Shaping an antibody interface against U-scoloptoxin(16)-Er7a

A phenylalanine on a loop is the landmark of this site on U-scoloptoxin(16)-Er7a, from the centipede Ethmostigmus rubripes. The binder is an antibody Fv, and residues are numbered sequentially along each chain. Every structure here, and every gain, loss or tie, is computed rather than measured.

Target sequence: WLSIGKIAIKDGKCDPKNGNLYAIGEKWYNDEDCFEITCVQGDKGSVAQQVASCPVHAVKPGCELVFPGGTYPKCCPYYECPNS

Starting design: VH: QVQLVQSGAEVKKPGASVKVSCKASGYSYDYLYRHWVRQAPGQGLEWMGRILLLDGETKYAPRLQDRVTMTRDTSTSTVYMELSSLRSEDTAVYYCARISSTNVIAYWGQGTTVTVSS VL: DVVMTQSPLSLPVTLGQPASISCKSSQSLLDSKGNNLLHWFQQRPGQSPRRLIYKASNRDSGVPDRFSGSGSGTDFTLKISRVEAEDVGVYYCMQNLQLPDTFGQGTRLEIK

Folding the sequences together gives this model.
Amino acid sequence: WLSIGKIAIKDGKCDPKNGNLYAIGEKWYNDEDCFEITCVQGDKGSVAQQVASCPVHAVKPGCELVFPGGTYPKCCPYYECPNS
Amino acid sequence: QVQLVQSGAEVKKPGASVKVSCKASGYSYDYLYRHWVRQAPGQGLEWMGRILLLDGETKYAPRLQDRVTMTRDTSTSTVYMELSSLRSEDTAVYYCARISSTNVIAYWGQGTTVTVSS
Amino acid sequence: DVVMTQSPLSLPVTLGQPASISCKSSQSLLDSKGNNLLHWFQQRPGQSPRRLIYKASNRDSGVPDRFSGSGSGTDFTLKISRVEAEDVGVYYCMQNLQLPDTFGQGTRLEIK
């Protein structure tokens, strides 16, 4: 899933407050919640953040949600179903 | 960062029910479990159960499963915990919590005090 | 249910000195992938719990490096290398290998 949102701006770059600044096209990760974030063009010459999140959909009953860990997209949860 | 905001304190009589809400603000995902954990005065933590917003699937602590019901409203990112047939030993602070992508509780609400007295 | 036993239950410590808290489980907390599903939480007076360590040894972001976790299987330890005044509170271990999730009784850390 993709969403675009506001982000702090410093020196014309995206400032996620993690000790780094990111130019348009540069990426960083939130492994705690499994995000990939990209600095993108915003309105009127500003910048914005594009957040990529896991595409997790409900499945039939009897399956269990597994949290594999790592960095996006490898950290995305997935369902394990019996006898699969 | 996600914040979990719970409904306000409740005073109940024995035999009544209580329903506590927990709303997530910030980036919160329907595939990250919400848990309920309670703490009686001066006591430790007791896990009550969990719910997934994505599909409403629940797991309850066996000691409470006959009296606890957890529900959700995906449109508001809110979960609810209802405890019925209240007794004085149900007097506690009730916490909601959310996991991180590690499947381990990471973020806690501010707690909701429920007092059961006659 | 998996029983989690903490020791000591009360831990008075002099500022600047080390502290060590033990957590023992009634059965192994190793999962099929080799992870120890044992986690540590801190609860300061009047506050909600805060995660310190997950999966035995992984320190959360923002947790000072004087906190460390170790152990495997059934025996786990939380260490504080130099206790500070802000470390006062109750420390809980928790397992989530088998439902229901269960906590230890808590260890109250105080400055003497």
């Amino acid at each position: 899933w993709l969403s675009i949102g506001k982000i702090a701006i410093k020196d014309g770059k995206c400032d996620p407050k993690n000790g780094n600044l990111y130019a348009i096209g540069e990426k960083w990760y939130n492994d705690e919640d499994c995000f990939e974030i990209t600095c993108v063009q915003g309105d009127k010459g500003s910048v914005a953040q594009q957040v990529a999140s896991c595409p997790v959909h409900a499945v039939k009953p009897g399956c269990e949600l597994v949290f594999p860990g790592g960095t996006y997209p490898k950290c995305c949860p997935y369902y394990e179903c019996p006898n699969s | 960062q996600v914040q979990l905001v719970q409904s306000g304190a409740e005073v109940k009589k024995p035999g009544a029910s209580v329903k506590v809400s927990c709303k997530a603000s910030g980036y919160s995902y329907d595939y990250l479990y919400r848990h309920w954990v309670r703490q009686a005065p001066g006591q430790g933590l007791e896990w009550m159960g969990r719910i997934l917003l994505l599909d409403g699937e629940t797991k309850y602590a066996p000691r409470l499963q006959d009296r606890v019901t957890m529900t959700r409203d995906t449109s508001t990112s809110t979960v609810y915990m209802e405890l019925s047939s209240l007794r004085s030993e149900d007097t506690a602070v009730y916490y909601c919590a959310r996991i991180s992508s590690t499947n381990v509780i990471a973020y806690w609400g501010q707690g909701t005090t429920v007092t059961v007295s006659s | 249910d998996v029983v989690m036993t903490q020791s000591p239950l009360s831990l008075p410590v002099t500022l600047g000195q080390p502290a060590s808290i033990s957590c023992k489980s009634s059965q192994s907390l190793l999962d099929s992938k080799g992870n120890n599903l044992l986690h540590w939480f801190q609860q300061r007076p009047g506050q909600s719990p805060r995660r310190l360590i997950y999966k035995a040894s992984n320190r959360d972001s923002g947790v000072p490096d004087r906190f460390s976790g170790s152990g495997s299987g059934t025996d786990f330890t939380l260490k504080i290398s130099r206790v500070e005044a802000e470390d006062v509170g109750v420390y809980y271990c928790m397992q989530n290998l088998q439902l229901p999730d269960t906590f230890g009784q808590g260890t109250r850390l105080e400055i003497k």

That phenylalanine, target Phe67, meets heavy-chain Tyr33, Ile99 and Asn103. Target Glu32 and Asp33 form salt bridges with light-chain Arg51 and heavy-chain Arg98, respectively, while heavy-chain Leu54 rests against target Val56, His57, Ala58 and Tyr79. Each mutant is built on the best design so far, called the template.

The first mutant, S101A, changes heavy-chain Ser101 in CDR-H3, which hydrogen-bonds to the backbone of target Asp31 and Glu32. When you put S101A into the binder, predicted affinity holds, and the template stays. Alanine keeps a backbone-to-backbone bond with target Glu32 and contact with Asp33, suggesting that the hydroxyl is dispensable.

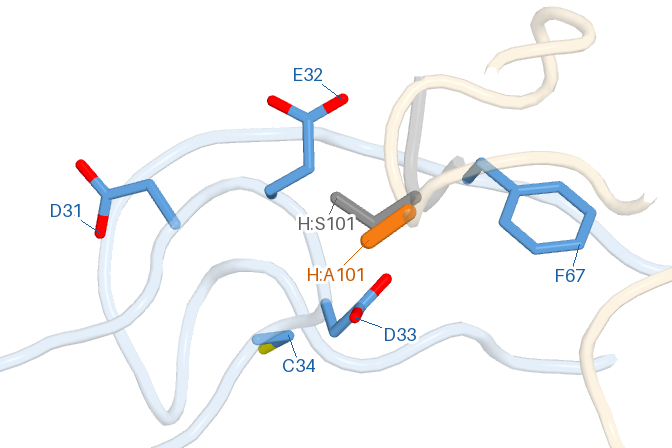
Heavy-chain S101A, with the old side chain gray, the new one orange, and target residues including Asp31, Glu32 and Asp33 blue. Here and below, any dashes link polar atoms that lie close in one sampled model; the text counts only contacts that most of the models share.

Y31Q+S100H replaces heavy-chain Tyr31, which lies against target Cys54, Val56 and Pro77, and heavy-chain Ser100, which hydrogen-bonds to target Glu32. Following these mutations, the target is expected to be bound far worse than by the template. Glutamine retains only Pro77, and histidine touches Glu32 without the bond. Either loss could contribute.

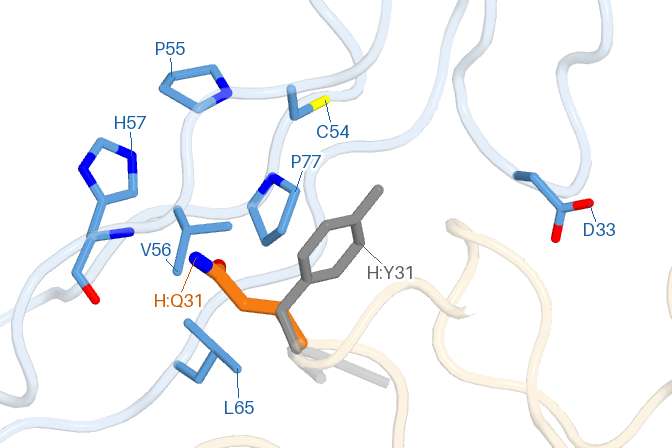
Heavy-chain Y31Q beside target Cys54, Val56 and Pro77.

D55M alters heavy-chain Asp55 in CDR-H2, which grazes target Ala58 and Tyr79. The predicted affinity conferred by D55M trails that of the template. Methionine reaches target Val59, but heavy-chain Leu54 leaves target His57, Ala58 and Tyr79, apparently a poor exchange.

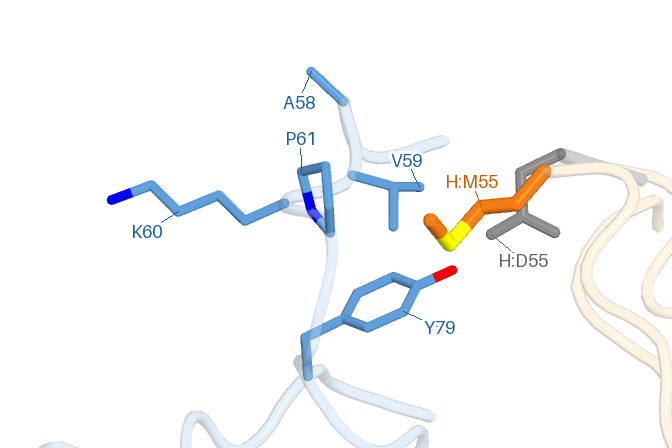
Heavy-chain D55M with target Ala58, Val59 and Tyr79.

Y27N changes heavy-chain Tyr27, which leans on target Phe35 in a strand. The binder bearing Y27N is modelled to engage the target less tightly than the template does. Asparagine only brushes target Ser3 and Val51, and is probably too short and polar to cover the aromatic ring.

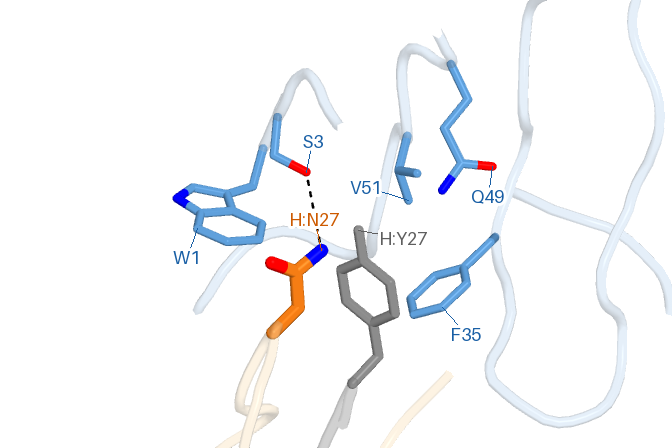
Heavy-chain Y27N near target Ser3, Phe35 and Val51.

L52W enlarges heavy-chain Leu52, the partner of target Leu65. With L52W, the design likely ranks below the template in predicted binding. Tryptophan keeps Leu65 and adds target Val59, yet heavy-chain Leu54 again loses target His57, Ala58 and Tyr79. The bulky ring may shift the loop.

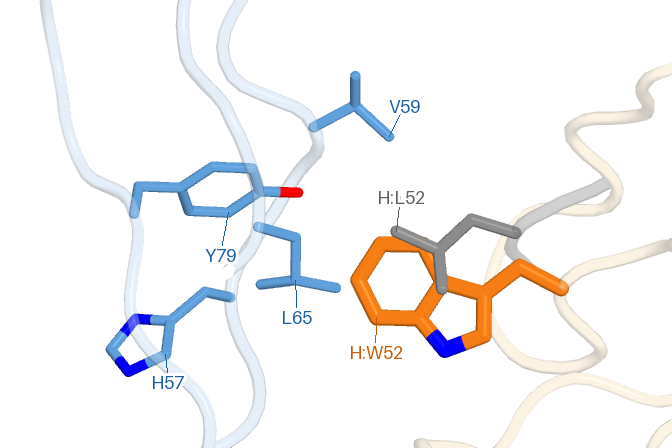
Heavy-chain L52W with target Val59, Leu65 and Tyr79.

Y31R returns to heavy-chain Tyr31 and its contacts with target Cys54, Val56 and Pro77. When you put Y31R into the binder, computed affinity falls. Arginine hydrogen-bonds to the Cys54 backbone but gives up the ring's packing, which suggests that this largely nonpolar patch prefers a flat aromatic face.

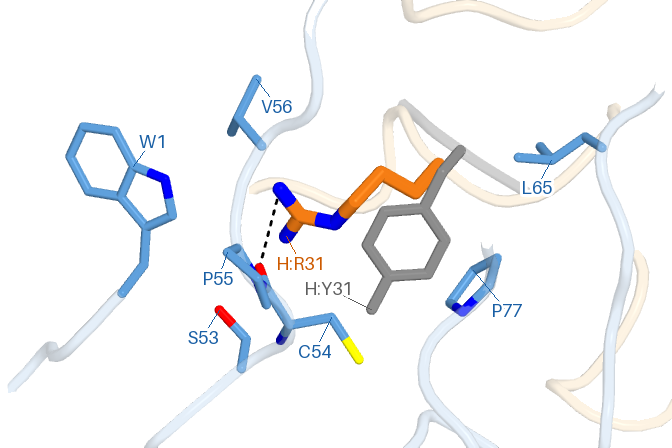
Heavy-chain Y31R beside target Cys54, Val56 and Pro77.

L32F+T102I changes heavy-chain Leu32, in light contact with target Asp33 and Phe67, and heavy-chain Thr102, which skims Phe67. Following these mutations, the target is predicted to be bound better, and this mutant becomes the template. The new phenylalanine settles against target Asp33, Phe67 and Pro77, whereas isoleucine only grazes target Phe67 and Gly69. The ring may fill spare room, but neither mutation is tested alone.

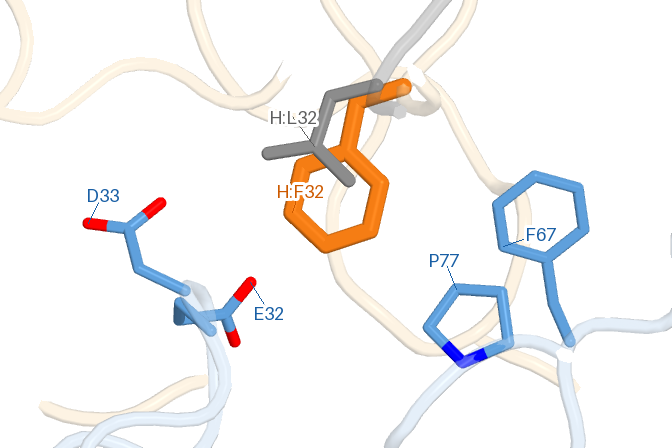
Heavy-chain L32F among target Asp33, Phe67 and Pro77.

Y27M+Y29S+L52V+R98N spans all three heavy-chain loops. Heavy-chain Tyr27 and Tyr29 cover target Phe35, the latter also bonding to the backbone of target Asp33, Cys34 and Cys54. Heavy-chain Leu52 meets target Leu65, and heavy-chain Arg98 pairs with target Asp33. The computed affinity of this mutant trails the template's by a wide margin. No reliable bound arrangement emerges, so the new contacts are unknown; removing ring packing and a salt bridge together may be too much.

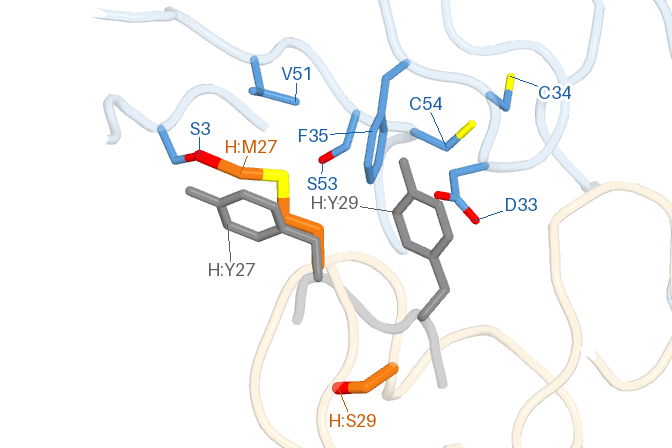
Heavy-chain Y27M+Y29S with target Asp33, Phe35 and Ser53.

I99F+S100G+S101I+N103Q rewrites CDR-H3, where heavy-chain Ile99 and Asn103 touch target Phe67 and both serines bond to target Glu32. The binder bearing this set is predicted to engage far less tightly than the template. The new isoleucine packs broadly and glutamine keeps Phe67, but phenylalanine finds no lasting partner and glycine hardly reaches Glu32. Heavy-chain Tyr33 also loses Phe67, so the added bulk may disturb the fit around that ring.

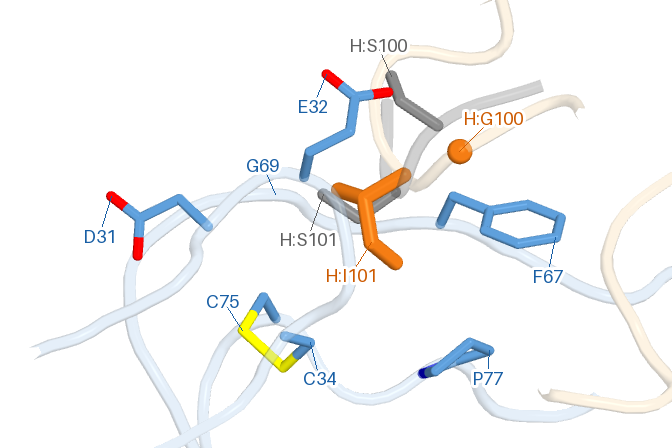
Heavy-chain S100G+S101I near target Glu32, Phe67 and Pro77.

Y31F+F32P+R34Y+S101A alters heavy-chain Tyr31, on target Cys54 and Pro77, and heavy-chain Phe32, on target Asp33, Phe67 and Pro77. Heavy-chain Arg34 has no stable target partner, and heavy-chain Ser101 bonds to the target backbone. With these mutations, the design likely ranks far below the template in modelled binding. The new phenylalanine still packs and alanine keeps the backbone-to-backbone bond, but neither proline nor the new tyrosine holds a contact. Proline removes an aromatic ring and may distort CDR-H1, though its effect is not isolated.

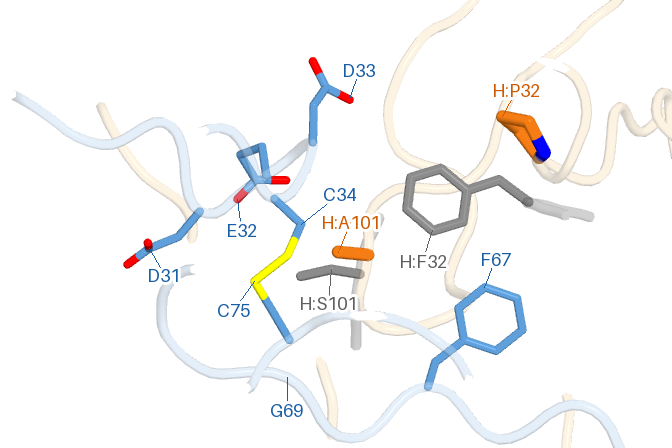
Heavy-chain F32P+S101A with target Glu32, Asp33 and Phe67.

Y31V+S100L+S101R+Y107F replaces heavy-chain Tyr31, on target Cys54 and Pro77, and the two serines bonded to target Glu32. It also changes heavy-chain Tyr107, which touches target Glu32 and hydrogen-bonds to Asp33. When you put this set into the binder, predicted affinity falls steeply. The complex cannot be modelled with confidence, so contacts offer no explanation.

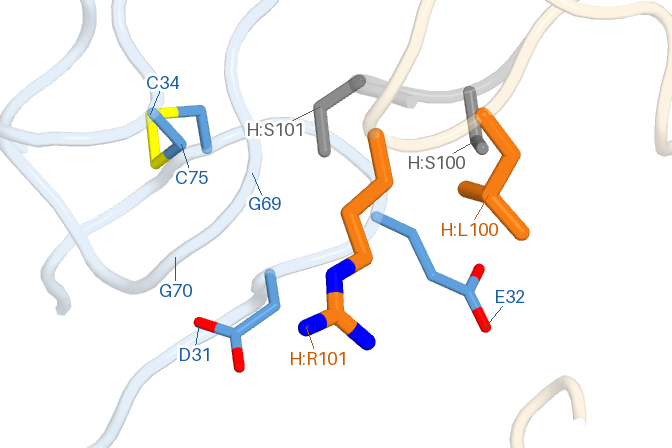
Heavy-chain S100L+S101R near target Asp31, Glu32 and Gly69.

Y31F+I99T changes heavy-chain Tyr31, against target Cys54 and Pro77, and heavy-chain Ile99, against target Phe67. Following this pair, the target is expected to be bound about as well as by the template, which is retained. Phenylalanine preserves both contacts and adds target His57, while threonine loses Phe67. The ring seems to do most of the tyrosine's work, although opposing effects could cancel.

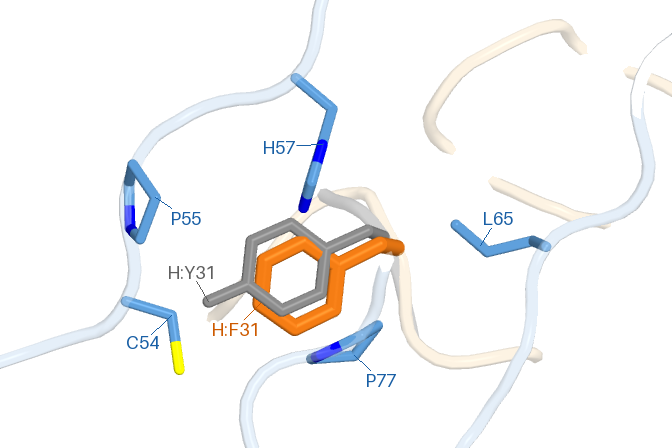
Heavy-chain Y31F beside target Cys54, His57 and Pro77.

S101N lengthens heavy-chain Ser101, which bonds to the backbone of target Asp31 and Glu32. The modelled affinity conferred by S101N trails that of the template. Asparagine bonds to the backbone of target Asp31 and Gly70, but the backbone-to-backbone bond with Glu32 disappears. Alanine preserves that bond at no evident cost, so its loss is a plausible cause.

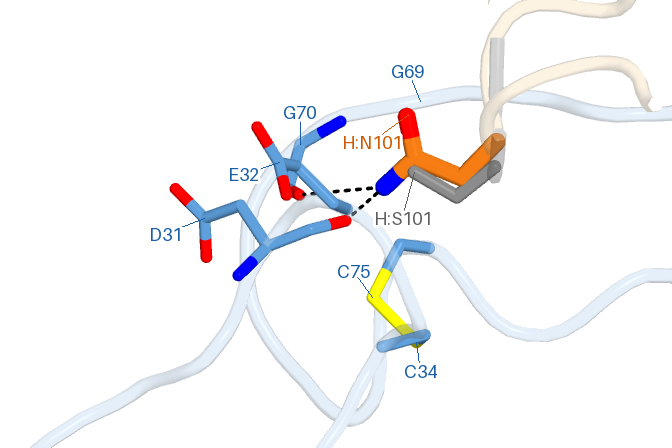
Heavy-chain S101N with target Asp31, Glu32 and Gly70.

S100G removes the side chain of heavy-chain Ser100, which touches and hydrogen-bonds to target Glu32. The binder bearing S100G is predicted to engage the target more tightly, and becomes the template. Glycine only skims target Glu32 and Phe67, but heavy-chain Ala106 now rests on Glu32. Glycine may let the loop settle more comfortably, a benefit presumably masked in the earlier CDR-H3 rewrite.

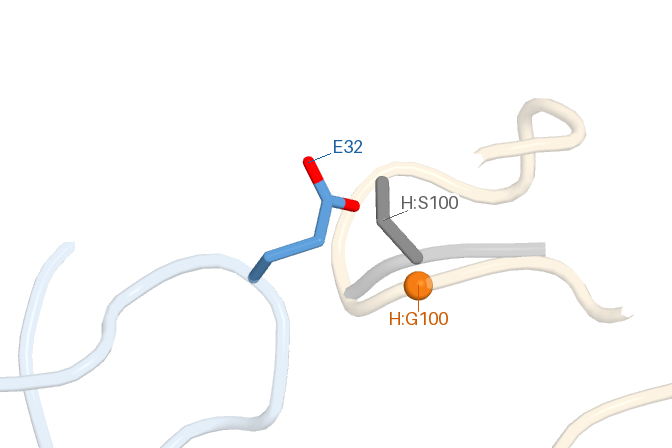
Heavy-chain S100G next to target Glu32.

L52I+Y107W alters heavy-chain Leu52, on target Leu65, and heavy-chain Tyr107, which lies against target Glu32 and Asp33 and bonds to the latter. With this pair, the design likely ranks below the template in computed binding. Both replacements make only glancing contact, and the hydrogen bond is gone. Shape may matter at these positions even among chemically similar residues.

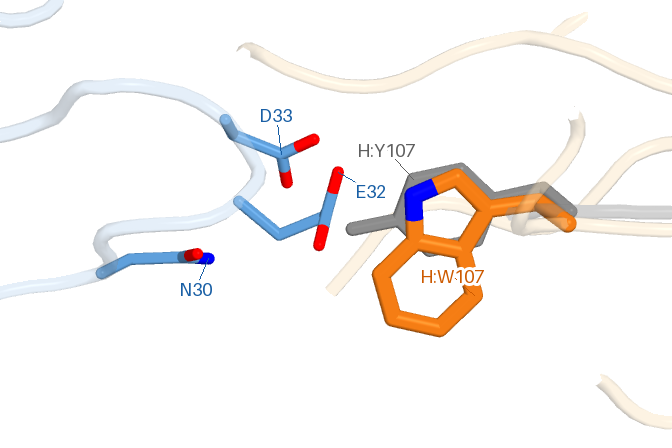
Heavy-chain Y107W near target Asn30, Glu32 and Asp33.

S28T+Y29Q+E57K+S101A changes heavy-chain Ser28 and Glu57, neither in sustained contact with the target. Heavy-chain Tyr29 touches target Phe35 and Ser53 and bonds to the backbone of Asp33 and Cys54, while heavy-chain Ser101 bonds to that of target Asp31, Glu32 and Gly69. When you put this set into the binder, predicted affinity rises, and the mutant becomes the template. Lysine gains a hydrogen bond to the backbone of target Cys63, glutamine keeps Asp33 and Phe35, alanine keeps Glu32, and threonine remains unengaged. Heavy-chain Tyr31 also gains a bond to the target Cys54 backbone. These new bonds may help, but no single mutation can take the credit.

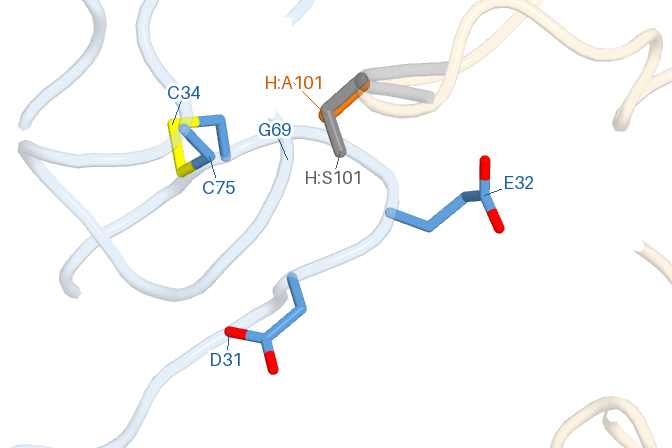
Heavy-chain S101A with target Asp31, Glu32 and Gly69.

This template is the best design overall, carrying heavy-chain S28T+Y29Q+L32F+E57K+S100G+S101A+T102I and an unchanged light chain. It is predicted to bind far better than the starting design, and its interface is modelled with confidence.

Final design: VH: QVQLVQSGAEVKKPGASVKVSCKASGYTQDYFYRHWVRQAPGQGLEWMGRILLLDGKTKYAPRLQDRVTMTRDTSTSTVYMELSSLRSEDTAVYYCARIGAINVIAYWGQGTTVTVSS VL: DVVMTQSPLSLPVTLGQPASISCKSSQSLLDSKGNNLLHWFQQRPGQSPRRLIYKASNRDSGVPDRFSGSGSGTDFTLKISRVEAEDVGVYYCMQNLQLPDTFGQGTRLEIK

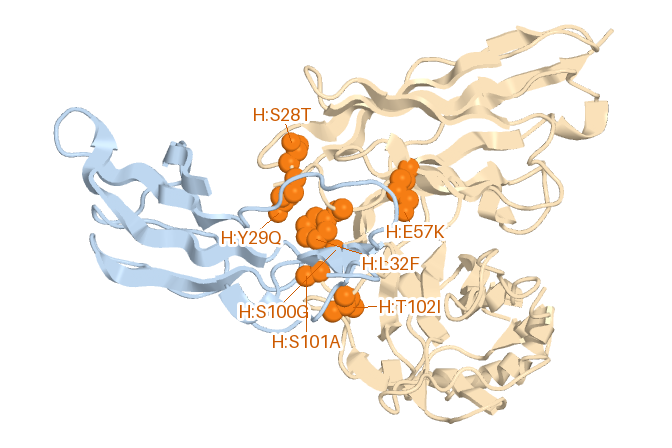
The final complex, with the target pale blue, the binder pale orange, and side chains that differ from the start as orange spheres.

For this target, the predictions favor an aromatic CDR-H1: heavy-chain Tyr27 on target Phe35, a ring at heavy-chain position 31 on target Cys54 and Pro77, and heavy-chain Phe32 joining Tyr33, Ile99 and Asn103 around target Phe67. In CDR-H2, they favor heavy-chain Leu52 against target Leu65, with heavy-chain Leu54 and Asp55 beside target Tyr79. Heavy-chain Gln29 and Lys57 reach the target backbone, though their support comes only from a combined mutant.

At target Glu32 and Asp33, the favored design keeps the salt bridges from light-chain Arg51 and heavy-chain Arg98 and the hydrogen bond from heavy-chain Tyr107. Small residues suit this acidic loop, with glycine at heavy-chain position 100 and alanine or serine at 101. The predictions discourage trading the rings at heavy-chain positions 27 and 31 for nonaromatic polar side chains, and adding bulk at 52, 55, 100 or 101, even when it makes a new contact.